# Side-chain swaps in a nanobody against a DUF4258 protein

The starting design is a 116-residue nanobody modelled against a DUF4258 domain-containing protein from Clostridia, with much of the contact made by its framework.

Target sequence: MNNEFLKRLKQCLEDGKWRITNHAMKRCDERGIDISDIIEYLPKCEIIETYPKDSRRASCLVLVKDAKKRPIHVVCAFDSEEHTIIVTVYRPTERKWIDERTRRVFDE

Starting design: EVQLVESGGGQVETGGSLRLSCQASGSVSDIILTAWFRQRPGKEREFVATINNKNGKTTYGSSVKGRFTISRDNAKSTVYLQMNSLKPEDTAVYYCYAFGRFGGSWGQGTQVTVSS

Here is the predicted structure of the unmutated complex.
């Protein structure tokens, strides 16, 4: 884990320096996630999981609360121009999560 | 359902100004929020600015704050983006996005080119 990488990524989110994929915009529409809540509350996010480069690029999962304090999970990556890229969004479900930040552990 | 048409793009020199328009039609009373995004070649769409249809609250990305102003003319169902002090890095296709009870809707985009 690179603490400077995560710090820069969080700073971009706090500064509103982010881009969004078409996939993530589609997920907002499909899942009833208001992009205005992302815009307003992303600067106050909490990083709850990190995903090192076991794929194309390092990313993290951040927790955002909407205006009604409901949790939204946002997958973020960092691009080479020091912008955060929002890759996907979803609301945590009880099937996969014990609470808004704790993933259920399954043996397979 | 809502249809959005952007206009006002074009070519301008560094330091210049442009005003983009986003005219909405259809179920315009259902719009909760209107936003501008931009897409530079080879990049994902970048958040630029938003205006809340209910309370008029505006939010800006840090790269445009202080230079761009989003506003709304309710009578014309039109949202504007006033772009001042333009730089070559502002070159992009600018997209209008509206969110409401209908979900999200994008316009087709308008090209802005800032020459040095």
């Amino acid at each position: 884990m690179n603490n400077e990488f995560l710090k820069r990524l969080k700073q971009c989110l706090e500064d509103g320096k982010w881009r969004i994929t078409n996939h993530a915009m589609k997920r907002c529409d499909e899942r009833g996630i208001d992009i205005s809540d992302i815009i307003e509350y992303l600067p106050k996010c909490e990083i709850i999981e990190t995903y090192p480069k076991d794929s194309r690029r390092a990313s993290c999962l951040v927790l955002v609360k909407d205006a009604k304090k409901r949790p939204i999970h946002v997958v973020c990556a960092f691009d080479s121009e020091e912008h955060t890229i929002i890759v996907t969004v979803y609301r945590p479900t009880e099937r996969k999560w014990i609470d808004e930040r704790t993933r259920r552990v399954f043996d397979e | 359902e809502v249809q959005l048409v952007e206009s006002g793009g074009g070519q301008v020199e560094t330091g210049g100004s442009l005003r983009l328009s986003c005219q909405a039609s259809g179920s315009v009373s259902d719009i909760i929020l209107t936003a501008w995004f931009r897409q530079r070649p080879g990049k994902e769409r970048e958040f630029v600015a938003t205006i809340n249809n209910k309370n008029g609250k505006t939010t800006y990305g840090s790269s445009v704050k202080g230079r761009f102003t989003i506003s709304r003319d309710n009578a014309k169902s039109t949202v504007y983006l006033q772009m001042n002090s333009l730089k070559p890095e502002d070159t992009a296709v600018y997209y209008c996005y509206a969110f409401g009870r209908f979900g999200g809707s994008w316009g087709q985009g308008t090209q802005v080119t800032v020459s040095s």

Numbering runs sequentially along each chain, without an antibody scheme. Framework residues Arg45 and Phe47 form backbone hydrogen bonds with Ile20 and Trp18 in a target strand. CDR2 meets the target's helical Ile39 and Glu40, while CDR3 lies against its Met25, Asp29, Asp34 and Ile35.

All structures, and all verdicts on whether binding rises, falls or holds, are computed rather than measured. Each variant swaps binder residues in the working design, the best so far, and is compared with it.

## 1. Thr59→Tyr

Once Thr59→Tyr is in the sequence, predicted affinity is far lower. Thr59 in CDR2 rests against the target's Ile39, and the variant has no reliable bound pose. The ring may be too bulky for this position.

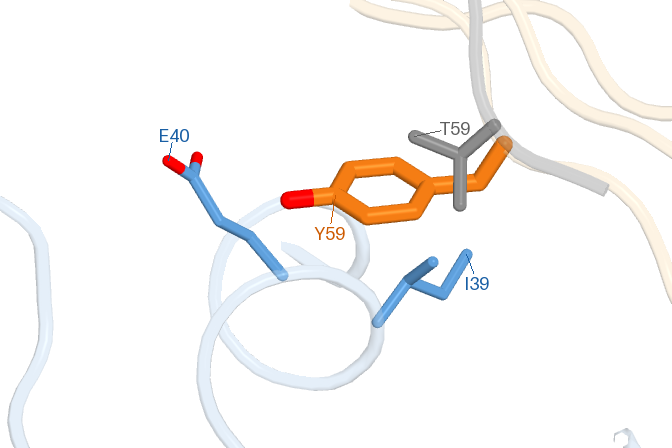
Thr59→Tyr beside target Ile39 and Glu40, with the old side chain gray, the new one orange and target residues blue. These views use one predicted model apiece and draw its polar contacts as dashes; the discussion ignores those that don't recur across predictions.

## 2. Tyr97→Val

With the working design as the baseline, Tyr97→Val lowers predicted affinity. Tyr97 in CDR3 packs against the target's Met25 and Ile35. Valine is probably too short to cover them, although the variant cannot be placed with confidence.

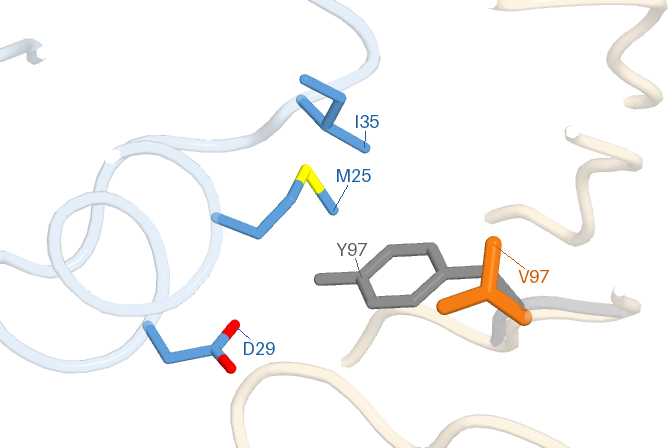
Tyr97→Val, laid onto the earlier pose, with target Met25, Asp29 and Ile35.

## 3. Gly103→Asn

Gly103→Asn is worth a look because it impairs modelled binding. Gly103 in CDR3 only grazes the target's Asp29, and the variant's pose is uncertain, so the contacts do not explain the loss.

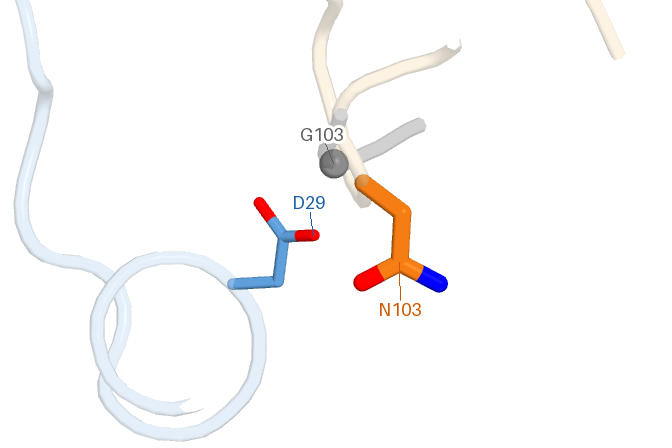
Gly103→Asn, laid onto the earlier pose, with target Asp29.

## 4. Lys57→His and Tyr97→His

Together, Lys57→His and Tyr97→His weaken predicted affinity. Lys57 in CDR2 forms a salt bridge with the target's Glu40, while Tyr97 covers its Met25 and Ile35. No dependable pose emerges. Histidine, mostly uncharged and smaller than tyrosine, could fall short in either role.

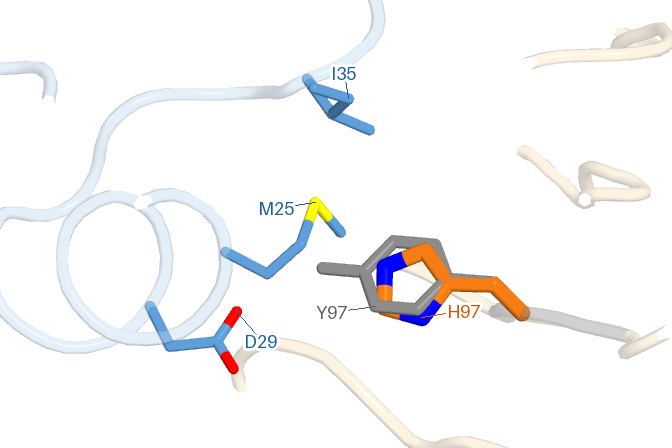
Tyr97→His, laid onto the earlier pose, with target Met25, Asp29 and Ile35.

## 5. Gly103→Lys

Once Gly103→Lys is in place, affinity is expected to be higher. Like glycine, lysine only brushes the target's Asp29, and the neighbouring Gly104 loses its backbone hydrogen bond to that residue. Direct contacts do not account for the gain, though a positive charge near an acidic surface may help. This variant becomes the working design.

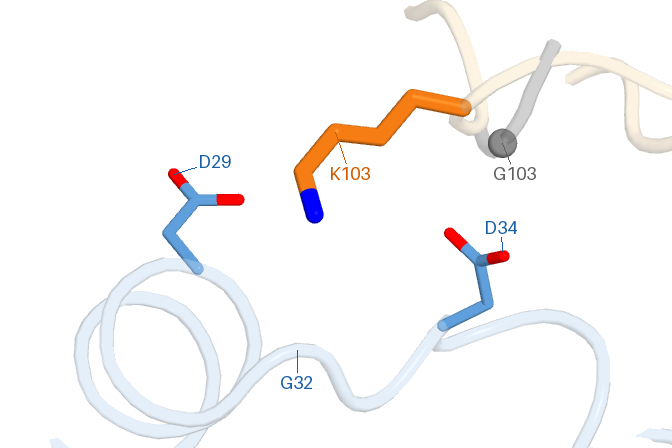
Gly103→Lys, with the old binder laid onto the new pose, near target Asp29, Gly32 and Asp34.

## 6. Asn52→Lys

Relative to the working design, Asn52→Lys raises predicted affinity greatly. Asn52 in CDR2 has no consistent partner, whereas the longer, positive lysine forms a salt bridge with the target's Glu40. Lys103 also gains one with the target's Asp29, so both loops now hold acidic groups. The swap is carried forward.

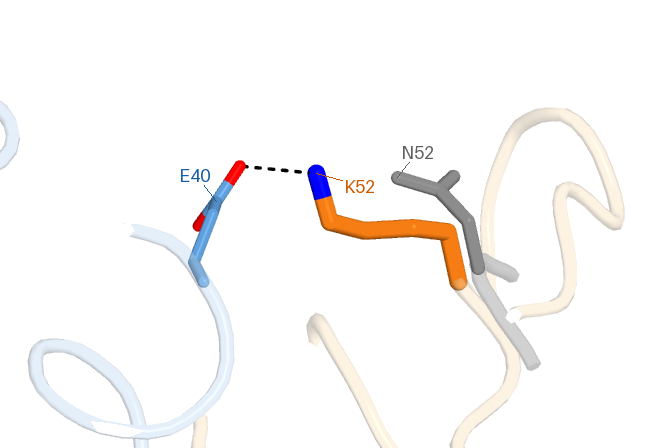
Asn52→Lys beside target Glu40.

## 7. Gly104→Ser

Gly104→Ser merits attention because it severely impairs modelled binding. In the working design, the Gly104 backbone hydrogen-bonds to Asp34 in a target loop. Serine loses that bond and only skims the target's Asp29, while Lys103 loses its packing and salt bridge there. The added side chain may disturb this arrangement of CDR3.

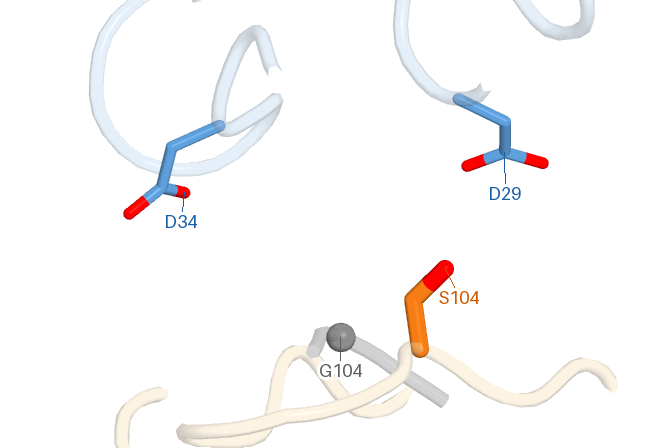
Gly104→Ser with target Asp29 and Asp34.

## 8. Thr50→Trp

The swap Thr50→Trp weakens predicted affinity. Threonine at this CDR2 position touches the target's Ile39, and tryptophan also reaches its Trp18 and Ser36. Framework Glu46 gains a salt bridge with the target's Arg19, but the binder's Phe37 loses contact with Ile39, and its Glu44 with Ile20 and Ile85. The large ring may gain its contacts at the framework's expense.

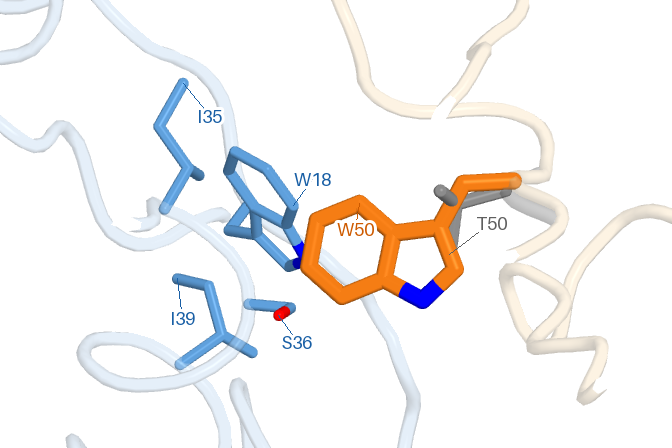
Thr50→Trp, with the old binder laid onto the new pose, near target Trp18, Ile35, Ser36 and Ile39.

## 9. Lys52→Gln

With Lys52→Gln in the sequence, computed affinity is far lower. Glutamine still reaches the target's Glu40, but a hydrogen bond replaces the salt bridge, and Lys103 loses its bridge to the target's Asp29. This suggests that position 52 needs charge as well as reach.

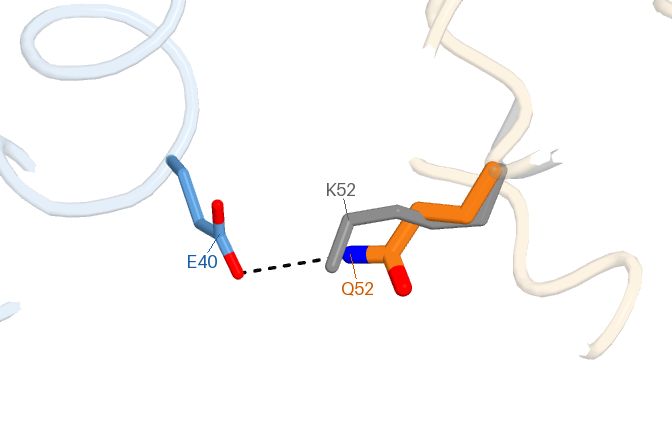
Lys52→Gln beside target Glu40.

## 10. Tyr97→Val

Against the current working design, Tyr97→Val lowers predicted affinity. Here tyrosine hydrogen-bonds to the target's Asp34 and the backbone of Ile35 and Ser36, and lies against Ile35, Ser36 and Ile39. Valine keeps no stable contact. The binder's Trp106 also leaves Ile35, and new packing there by Phe99 apparently does not compensate.

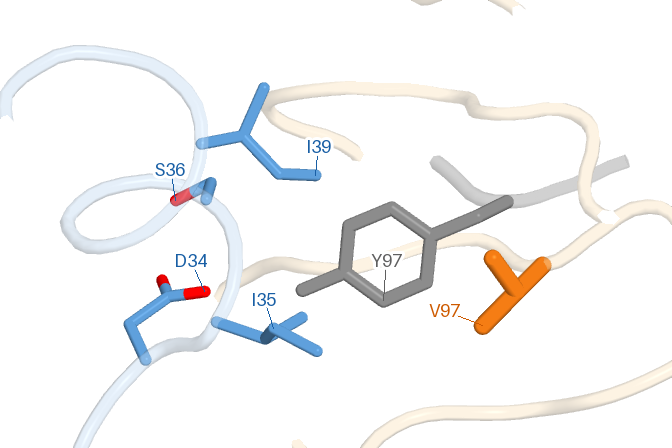
Tyr97→Val with target Asp34, Ile35, Ser36 and Ile39.

## 11. Thr50→Trp and Phe99→Glu

The pairing of Thr50→Trp and Phe99→Glu is worth examining because it improves modelled binding. Trp50 extends beyond the target's Ile39 to Trp18, Ser36 and Glu40. In CDR3, Phe99 simply leans on the target's Asp34 and Ser36, whereas glutamate hydrogen-bonds to Ser36 and the backbone of Ile35 and Ser36, despite the nearby negative charge of Asp34.

Since Trp50 alone is unfavorable, these hydrogen bonds plausibly tip the balance, although Glu99 is not tested without it. Both swaps enter the working design.

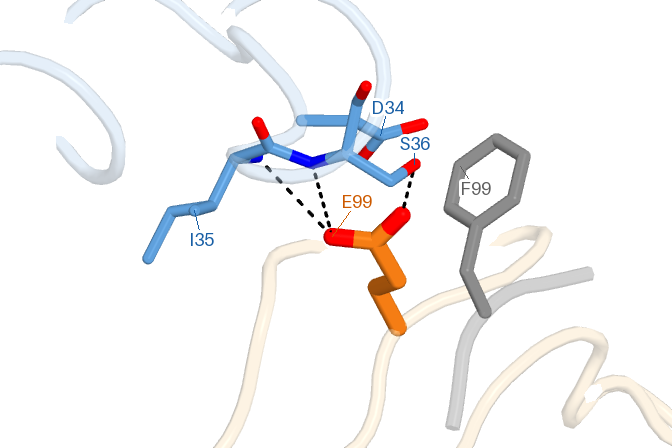
Phe99→Glu with target Asp34, Ile35 and Ser36.

## 12. Lys52→Ile

Once Lys52→Ile is introduced, expected affinity is much lower. A branched hydrocarbon cannot replace the salt bridge to the target's Glu40, which may be why the variant finds no convincing pose.

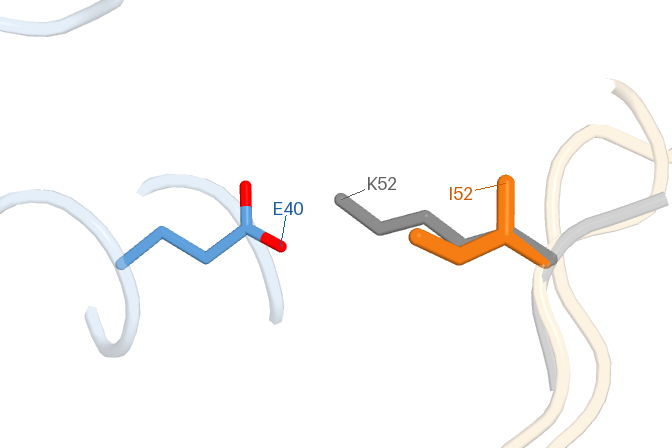
Lys52→Ile, laid onto the earlier pose, with target Glu40.

## 13. Leu33→Val and Tyr97→Phe

Compared with the working design, Leu33→Val with Tyr97→Phe lowers predicted affinity. Position 33 in CDR1 still grazes the target's Ser36, and position 97 still rests on its Ile35. These unchanged contacts leave it unclear whether the shorter side chain, the missing hydroxyl or both are responsible.

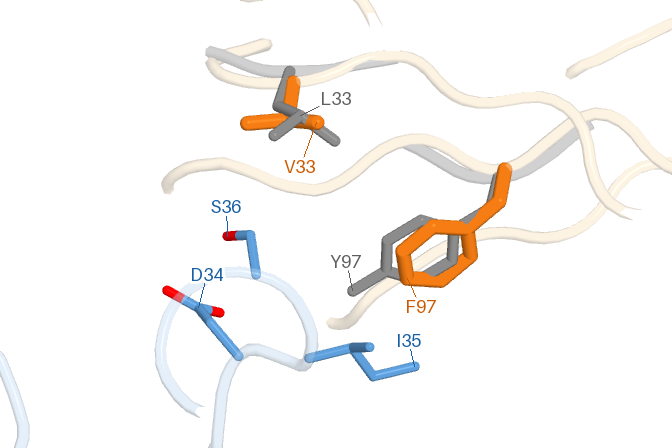
Tyr97→Phe and Leu33→Val with target Asp34, Ile35 and Ser36.

## 14. Tyr97→Leu

Tyr97→Leu is of interest because it strongly impairs modelled binding. Leucine keeps contact with the target's Ile35, and the binder's Leu33 and Glu99 gain some packing. However, Trp50 no longer rests on the target's Trp18, nor Ser62 on its Asp15. Tyrosine may therefore help seat the wider interface.

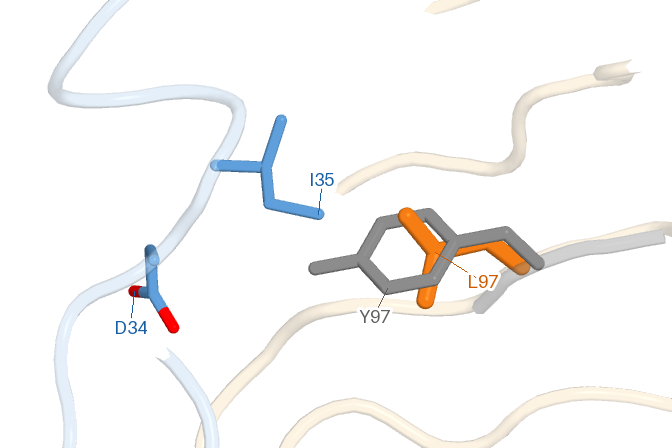
Tyr97→Leu with target Asp34 and Ile35.

## 15. Gly104→Ser

In the current working design, Gly104→Ser leaves predicted affinity about as it is. Glycine now only brushes the target's Asp29, and serine adds a hydrogen bond to its Asp34. Unlike in variant 7, there is no Gly104 backbone bond or Lys103 salt bridge to lose, which may explain the tolerance. The swap is not retained.

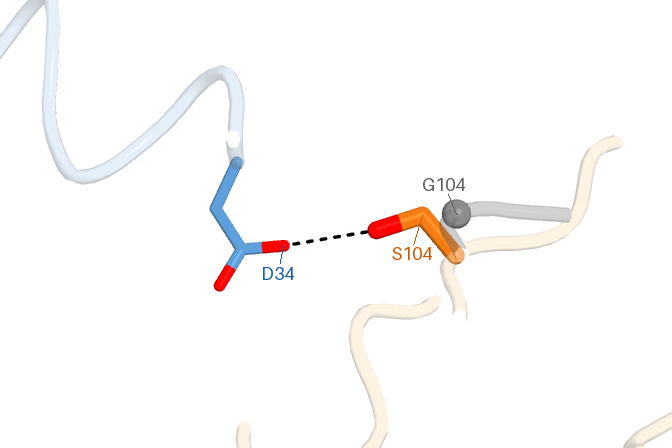
Gly104→Ser beside target Asp34.

## 16. Glu99→Leu and Lys103→Arg

Once Glu99→Leu and Lys103→Arg are both present, computed affinity is lower. Leucine still touches the target's Asp34 but gives up the hydrogen bonds to Ile35 and Ser36, and arginine makes less contact with its Asp29 than lysine does. Salt bridges from the binder's Lys43 and Lys52 to the target's Glu81 and Glu40, respectively, also disappear. Neither swap can be singled out.

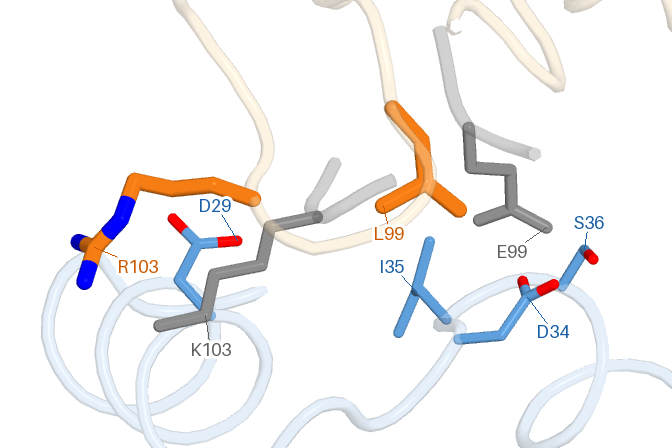
Glu99→Leu and Lys103→Arg with target Asp29, Asp34, Ile35 and Ser36.

## 17. Lys52→Met

With the working design as the baseline, Lys52→Met sharply lowers predicted affinity. Methionine resembles lysine in length and flexibility but cannot form the salt bridge with the target's Glu40, and no reliable pose results. Loss of charge is again the likely cause.

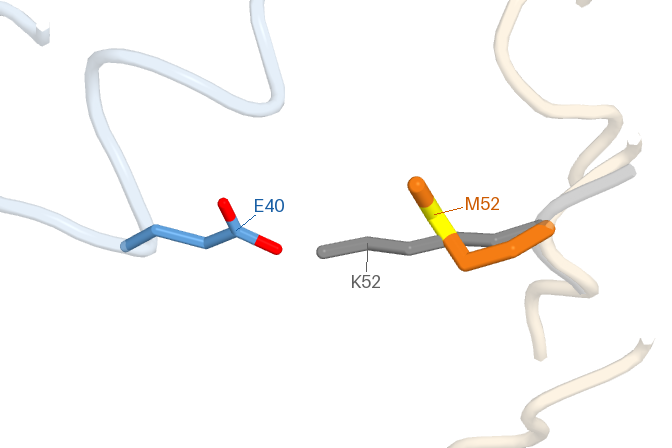
Lys52→Met, laid onto the earlier pose, with target Glu40.

## What the target wants from a binder

The best design is variant 11, which carries Thr50→Trp, Asn52→Lys, Phe99→Glu and Gly103→Lys. Its interface is modelled with confidence, and its predicted binding is far better than that of the starting design.

Final design: EVQLVESGGGQVETGGSLRLSCQASGSVSDIILTAWFRQRPGKEREFVAWIKNKNGKTTYGSSVKGRFTISRDNAKSTVYLQMNSLKPEDTAVYYCYAEGRFKGSWGQGTQVTVSS

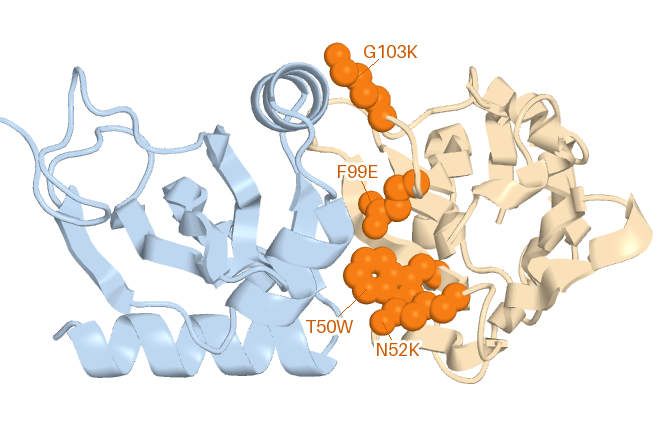
The final complex, with the target pale blue, the binder pale orange and side chains that differ from the start as orange spheres.

The predictions most clearly favor a long, positive side chain at binder position 52, facing the target's Glu40: glutamine, isoleucine and methionine all fall far short of lysine. They also favor lysine at 103, near the target's Asp29. Around the target's Asp34 to Ile39, they prefer tyrosine at 97 and a hydrogen-bond acceptor, glutamate, at 99, accompanied by tryptophan at 50.

The unchanged framework carries the rest of the modelled interface. Arg45 and Phe47 pair with the target strand, Ser62 bonds to the target's Asp15, and Trp106 covers its Met25 and Ile35. Glu46 forms a salt bridge with the target's Arg19, as Arg40 and Lys43 do with its Glu81.

The predictions disfavor a neutral residue at 52, valine or leucine at 97, tyrosine at 59, asparagine at 103, and tryptophan at 50 without Glu99. At 104 they make glycine the safer choice, since serine is either neutral or very costly, depending on the surrounding design.